Student: What is the target?

Tutor: A glyoxylase-like metal-dependent hydrolase of the beta-lactamase superfamily, or possibly one domain of it.

Student: The binder is a nanobody, and both chains are numbered sequentially.

Target: MLFRQYLLTNPIAASYLLGCGSLSQGVVVDPLEDEVDIYIEEAKKLGMNIVYVIDTHLHADHVSGAKKLVEKTGAQYILHQSADTSYDFTPVQDGDELMAGNTKLTFLHTPGHTPEHISVVVTDTTRGDQPWFVLTGHTLMVGDAGRTELASSIEEGAKDLFESLKKLTSLEDHIEVYPGAFSGSVCGRKLSGKPSSTIGFEKRFNHALQIGNKEEFIDYMTKDVPPRPDNFKEIRKKNQGKL

Starting binder: QVQLQESGGGLVQAGGSLRLSCAASGNISIRILFGWYRQAPGKERELVASILFPRFTYYADSVKGRFTISRDNAKNTVYLQMNSLKPEDTAVYYCAAAVIERLIPDVLPNAEYDYWGQGTQVTVSS

Where is the site?

Tutor: Mainly along the target's strands and loop from Thr90 to Met99, with Gln76 nearby. All three of the binder's CDR loops reach it. Every structure and binding effect here is a computed prediction, not a measurement.

Student: One mutant has Arg55 to Ser, Leu103 to Asn, Ile104 to Lys and Pro105 to Lys. Arg55 hydrogen-bonds with the target's Ala75 and Gln76, Leu103 lies along Asp96 to Leu98, Ile104 grazes Glu97, and Pro105 rests on Glu97 and Met99. Is it predicted to hold on more tightly?

Tutor: Seemingly not; its grip loosens greatly, and no reliable pose emerges. Losing nonpolar CDR3 contacts may matter, but the replacements cannot be separated.

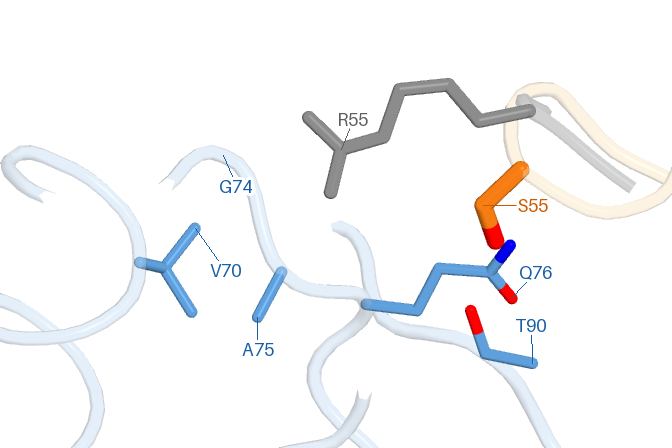
Arg55 to Ser overlaid on the parent's pose near target Ala75 and Gln76, with the old side chain gray, the new orange and target residues blue. Only one of the repeated predictions is pictured each time, with dashes for its possible hydrogen bonds; some don't hold up in repeat predictions, and the text doesn't count them.

Student: Next come Phe53 to Tyr, Ile104 to Gly, Asp106 to Glu and Pro109 to Glu. Phe53 packs against target Thr90 and Pro91, Ile104 skims Glu97, and the others make no lasting contact. Is the prediction better, worse or a tie?

Tutor: Far worse, with the binder's placement uncertain. Tyrosine's hydroxyl may fit poorly, or trading proline away and adding glycine may leave CDR3 too flexible.

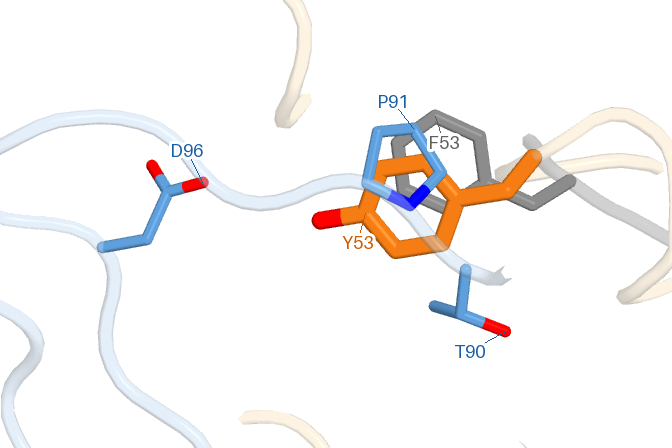
Phe53 to Tyr beside target Thr90, Pro91 and Asp96.

Student: Take Phe53 to Tyr, Arg55 to Lys, Arg102 to Met and Leu103 to Phe. The old residues meet target Thr90 and Pro91, Ala75 and Gln76, Gly95 and Glu97, and Asp96 to Leu98, respectively. Is binding expected to improve?

Tutor: No, it is predicted to be much worse, without a dependable pose. Methionine cannot keep Arg102's salt bridge to target Glu97, one of several possible causes.

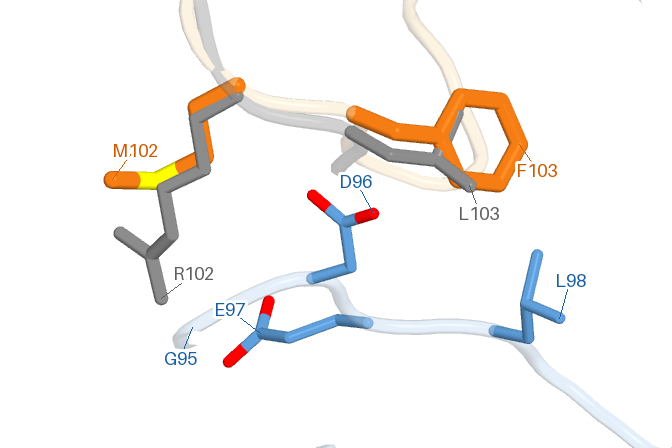
Leu103 to Phe and Arg102 to Met, overlaid on the parent's pose along target Gly95 to Leu98.

Student: What about Ile30 to Arg, Arg55 to Trp, Val99 to Ile and Ile104 to Thr? Ile30 rests on target Pro91, Arg55 bonds with Ala75 and Gln76, Val99 has no steady partner, and Ile104 brushes Glu97. Does the modelled association weaken or strengthen?

Tutor: It strengthens greatly, and this becomes the parent sequence, the design to beat. Trp55 packs against target Tyr52, Gln76 and Thr90, hydrogen-bonding to the latter two. Arg30 still rests on Pro91, Ile99 stays clear, and Thr104 skims Glu97. The binder's Arg31 gains a hydrogen bond to target Pro91's backbone, while its Phe56 leaves Leu98. Tryptophan's broad ring with a polar NH plausibly suits this partly polar patch, though its contribution is not isolated.

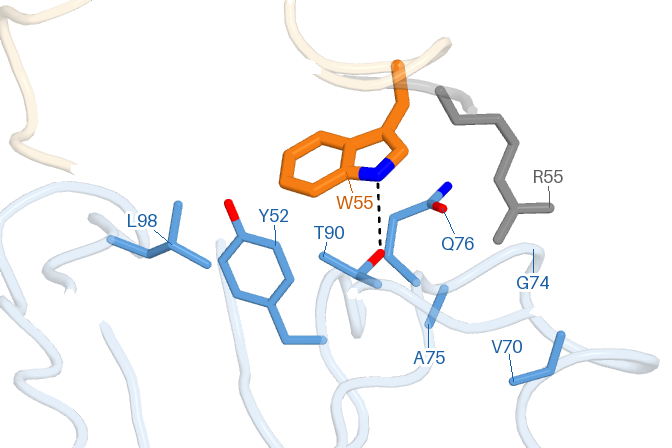
Arg55 to Trp among target Tyr52, Gln76, Thr90 and Leu98.

Student: Help me understand how Arg30 to Gly with Leu103 to Met affects predicted recognition. Arg30 covers target Pro91, while Leu103 packs on Asp96 and Leu98 and makes backbone hydrogen bonds with Asp96 and Glu97.

Tutor: Recognition suffers badly, and the prediction settles on no pose. Glycine leaves no side chain to cover Pro91, and flexible methionine may seat less firmly than leucine.

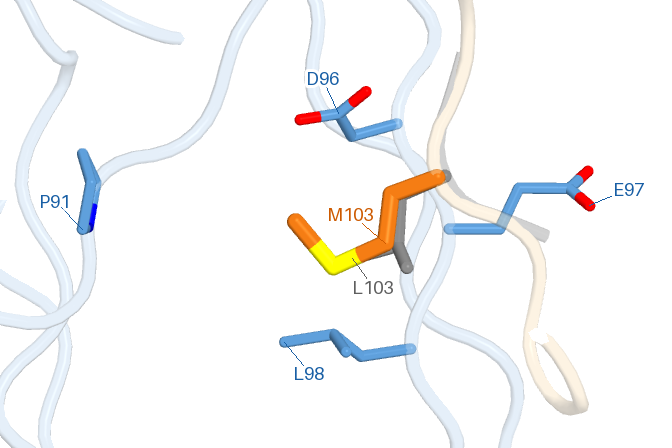
Leu103 to Met beside target Asp96, Glu97 and Leu98.

Student: Phe53 to Gly and Leu103 to Val alter the contacts with target Thr90 and Pro91, and with Asp96 to Leu98. Tell me whether predicted affinity is gained or lost.

Tutor: Much is lost, and no trustworthy complex forms. Both side chains shrink, probably leaving gaps where there was nonpolar packing.

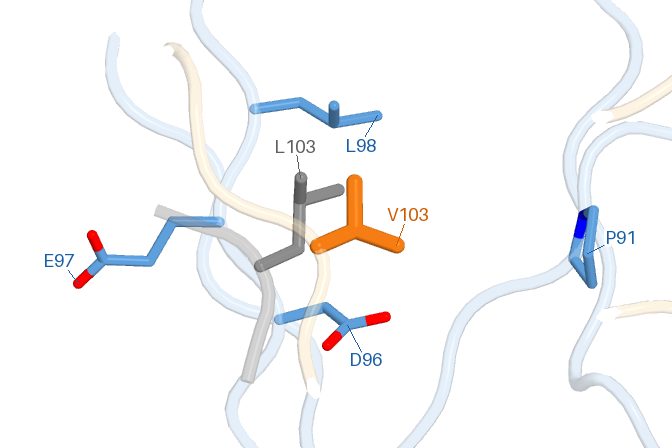
Leu103 to Val beside target Asp96, Glu97 and Leu98.

Student: Now Leu103 to Ile and Pro109 to Val. Leu103 lines that same target strand, and Pro109 has no regular contact. Is the modelled hold tighter?

Tutor: Seemingly yes, and both replacements enter the parent sequence. Ile103 keeps the backbone hydrogen bonds and the packing on target Asp96, although it and Trp55 both lose touch with Leu98. Val109 finds no partner, so the contacts do not explain the gain. Isoleucine may favor an extended backbone while keeping leucine's bulk, or Val109 may reshape the loop.

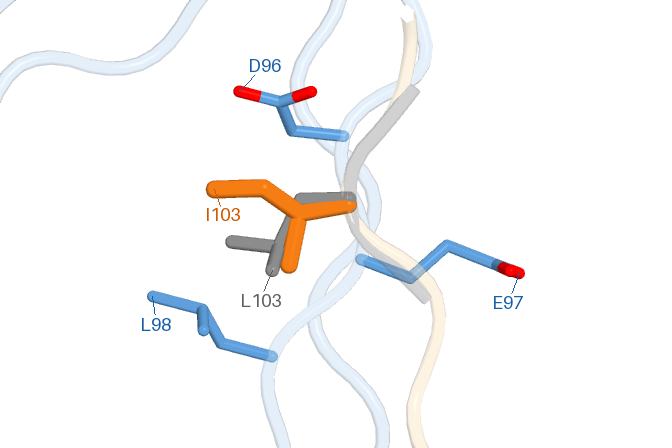
Leu103 to Ile beside target Asp96, Glu97 and Leu98.

Student: Consider Phe53 to Trp and Ile103 to Arg. Phe53 lies on target Thr90 and Pro91, and Ile103 along Asp96 and Glu97. How would you tag the prediction: better, worse or tie?

Tutor: Much worse, with no convincing pose. Arginine might seem suited to those acidic residues, but the position may need compact packing instead. Tryptophan could also crowd its site.

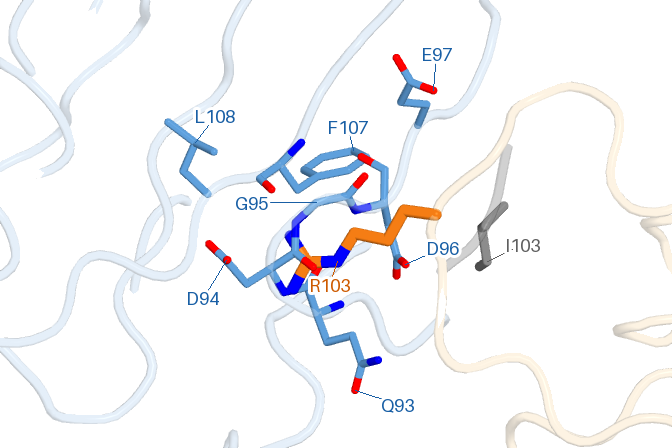
Ile103 to Arg overlaid on the parent's pose near target Gln93 to Glu97.

Student: Pro54 to Glu and Thr57 to Ile change CDR2 residues that make no steady target contact. Is this mutant predicted to bind better?

Tutor: Yes, better, and the parent sequence takes both. Neither new residue contacts the target consistently, so any benefit is presumably indirect, perhaps through how the loop presents Phe53 and Trp55.

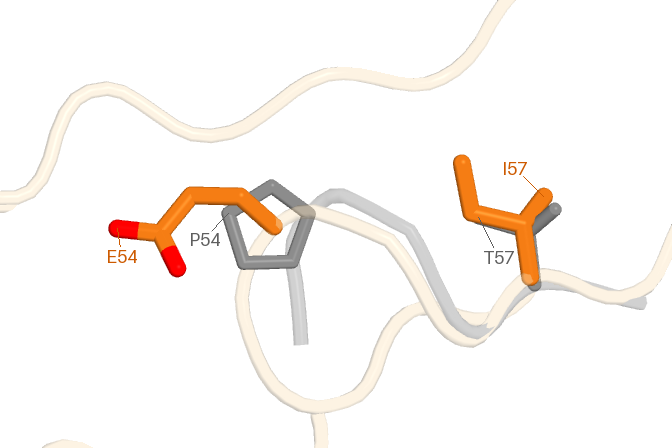
Pro54 to Glu and Thr57 to Ile, with no target residue close enough to draw.

Student: Then Arg31 to Phe with Ile103 to Val. Arg31 bonds to target Pro91's backbone, packs on Gln93 and forms a salt bridge with Asp96, which Ile103 also touches. Is the computed association weaker or stronger?

Tutor: Far weaker, and the binder has no clear placement. Phenylalanine can supply neither the charge nor the side-chain hydrogen bond, and valine may underfill position 103.

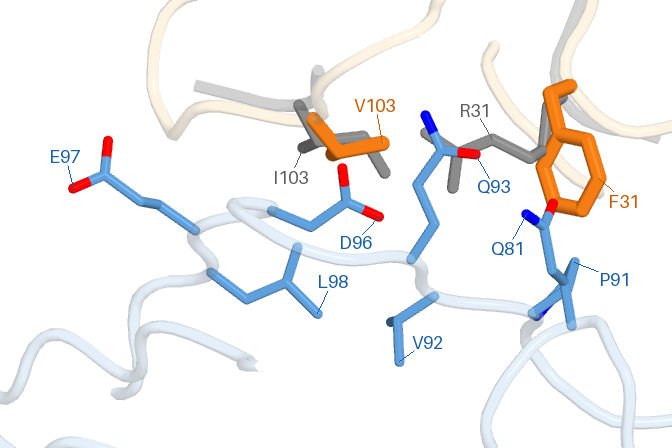
Arg31 to Phe and Ile103 to Val, overlaid on the parent's pose near target Pro91, Gln93 and Asp96.

Student: What do Arg30 to Tyr and Ile100 to Tyr do to predicted recognition? In the current parent, Arg30 packs on target Pro91 and also hydrogen-bonds to Phe89's backbone. Ile100 just brushes Gln93.

Tutor: Recognition suffers severely, leaving no reliable pose. A rigid ring may miss the backbone bond that arginine reaches, or either tyrosine may be too bulky.

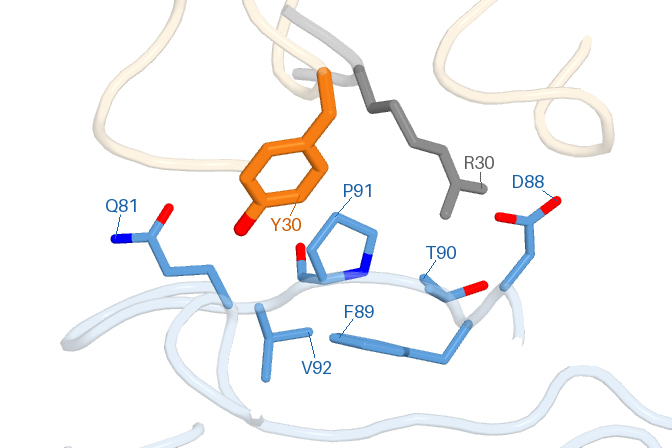
Arg30 to Tyr overlaid on the parent's pose near target Phe89 and Pro91.

Student: With Arg30 to Ser and Pro105 to Leu, the old contacts are target Phe89 and Pro91, and Glu97 and Met99. Does predicted affinity rise or fall?

Tutor: It falls, though a pose survives. Ser30 loses the Phe89 bond and only grazes Pro91. Leu105 keeps proline's partners and adds the target's Lys104. That added packing apparently cannot offset the shorter residue at 30, or perhaps the loss of proline's rigidity.

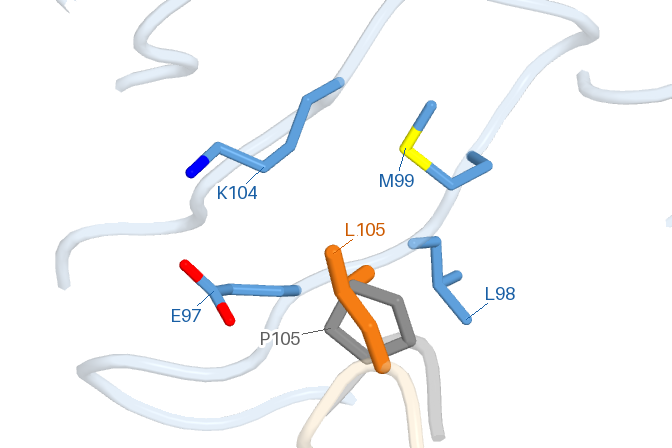
Pro105 to Leu beside target Glu97, Met99 and Lys104.

Student: Suppose Arg30 to Tyr comes with Phe53 to Glu. Both old residues press on target Pro91, with Arg30 also reaching Phe89 and Phe53 reaching Thr90. Is a tighter grip expected?

Tutor: Seemingly not; the predicted grip loosens sharply and the pose is unresolved. Glutamate would put a charge where a ring covers nonpolar surface, though Tyr30 may share the blame.

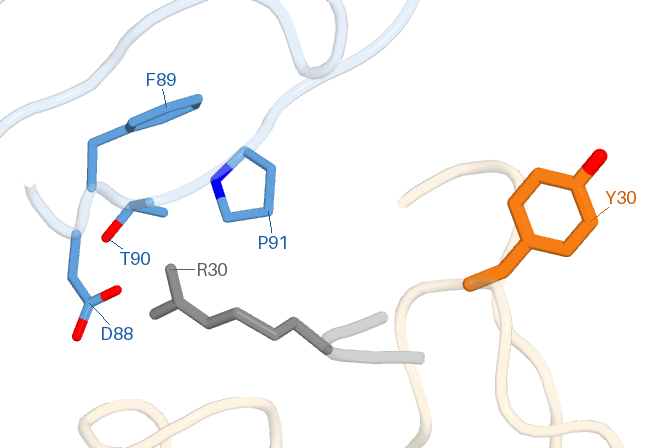
Arg30 to Tyr overlaid on the parent's pose near target Phe89, Thr90 and Pro91.

Student: Here are Thr104 to Gly and Pro105 to Arg. Thr104 skims target Glu97, and Pro105 sits against Glu97 and Met99. Better, worse or tied in the prediction?

Tutor: Far worse, with no credible complex. Both replacements could slacken CDR3, and arginine may be repelled by the target's Lys104 despite the nearby Glu97.

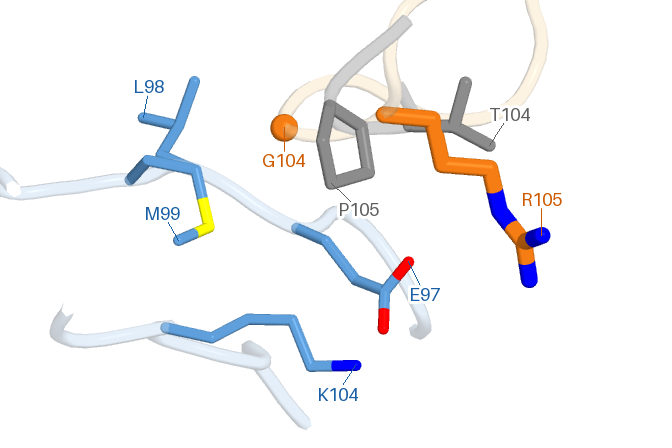
Pro105 to Arg and Thr104 to Gly, overlaid on the parent's pose near target Glu97, Met99 and Lys104.

Student: And Arg30 to Lys with Arg102 to Leu? Arg30 meets target Phe89 and Pro91. Arg102 packs on Gly95, bonds to its backbone and pairs with Glu97. Is modelled binding better?

Tutor: No, much worse, and no pose is well supported. Leucine cannot make Arg102's polar contacts, a likely cost. Lysine keeps the charge at 30, but whether it would suffice alone is unknown.

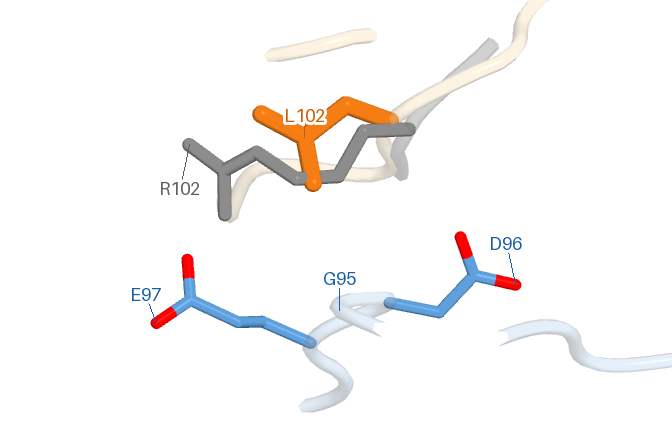
Arg102 to Leu overlaid on the parent's pose beside target Gly95, Asp96 and Glu97.

Student: Another mutant combines Arg31 to Lys, Phe53 to Arg, Arg102 to Gly and Pro105 to Ile. The old residues contact target Pro91, Gln93 and Asp96; Thr90 and Pro91; Gly95 and Glu97; and Glu97 and Met99, respectively. Does the predicted association weaken or strengthen?

Tutor: It weakens greatly, without a settled pose. Losing both the ring at 53 and the salt bridge at 102 could explain that, but no single cause stands out.

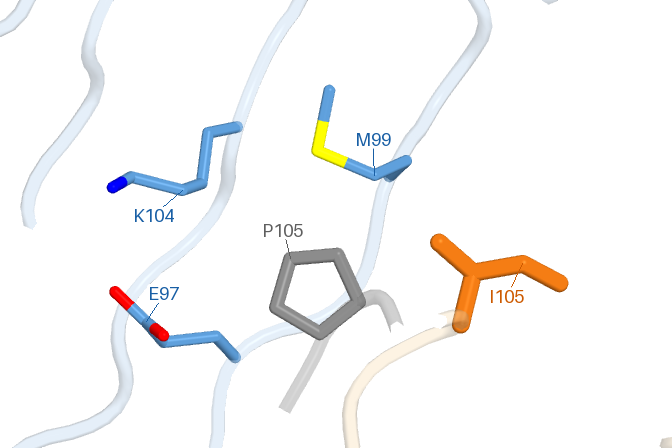
Pro105 to Ile overlaid on the parent's pose near target Glu97, Met99 and Lys104.

Student: Which design is best overall?

Tutor: The one carrying Arg30, Glu54, Trp55, Ile57, Ile99, Ile103, Thr104 and Val109. It is predicted to bind far better than the start, with a confidently modelled interface.

Its sequence: QVQLQESGGGLVQAGGSLRLSCAASGNISRRILFGWYRQAPGKERELVASILFEWFIYYADSVKGRFTISRDNAKNTVYLQMNSLKPEDTAVYYCAAAIIERITPDVLVNAEYDYWGQGTQVTVSS

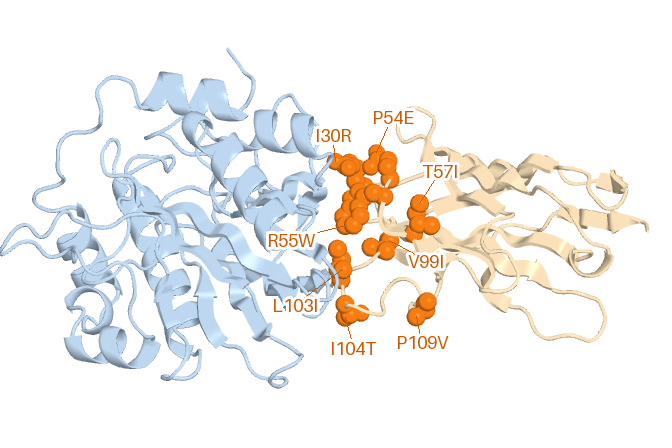
The whole final complex, target pale blue and binder pale orange, with side chains that differ from the start as orange spheres.

Student: So what does this target want from a binder?

Tutor: The predictions favor a CDR3 that follows the target's strand, with backbone hydrogen bonds from Glu101 to Gln93 and from Ile103 to Asp96 and Glu97. Binder position 103 suits isoleucine or leucine, and Pro105 covers target Glu97 and Met99.

They also favor arginines at binder positions 31 and 102 for the target's Asp96 and Glu97, and at 30 for its Phe89 backbone and Pro91. Aromatic residues complete the interface: Phe53 on target Thr90 and Pro91, and Trp55 against Tyr52, Gln76 and Thr90.

They argue against removing those arginines, replacing Phe53, or putting smaller, bulkier or polar residues at 103, and against glycine at 104 or positive charge at 105. Since replacements always come in groups, each preference remains an inference.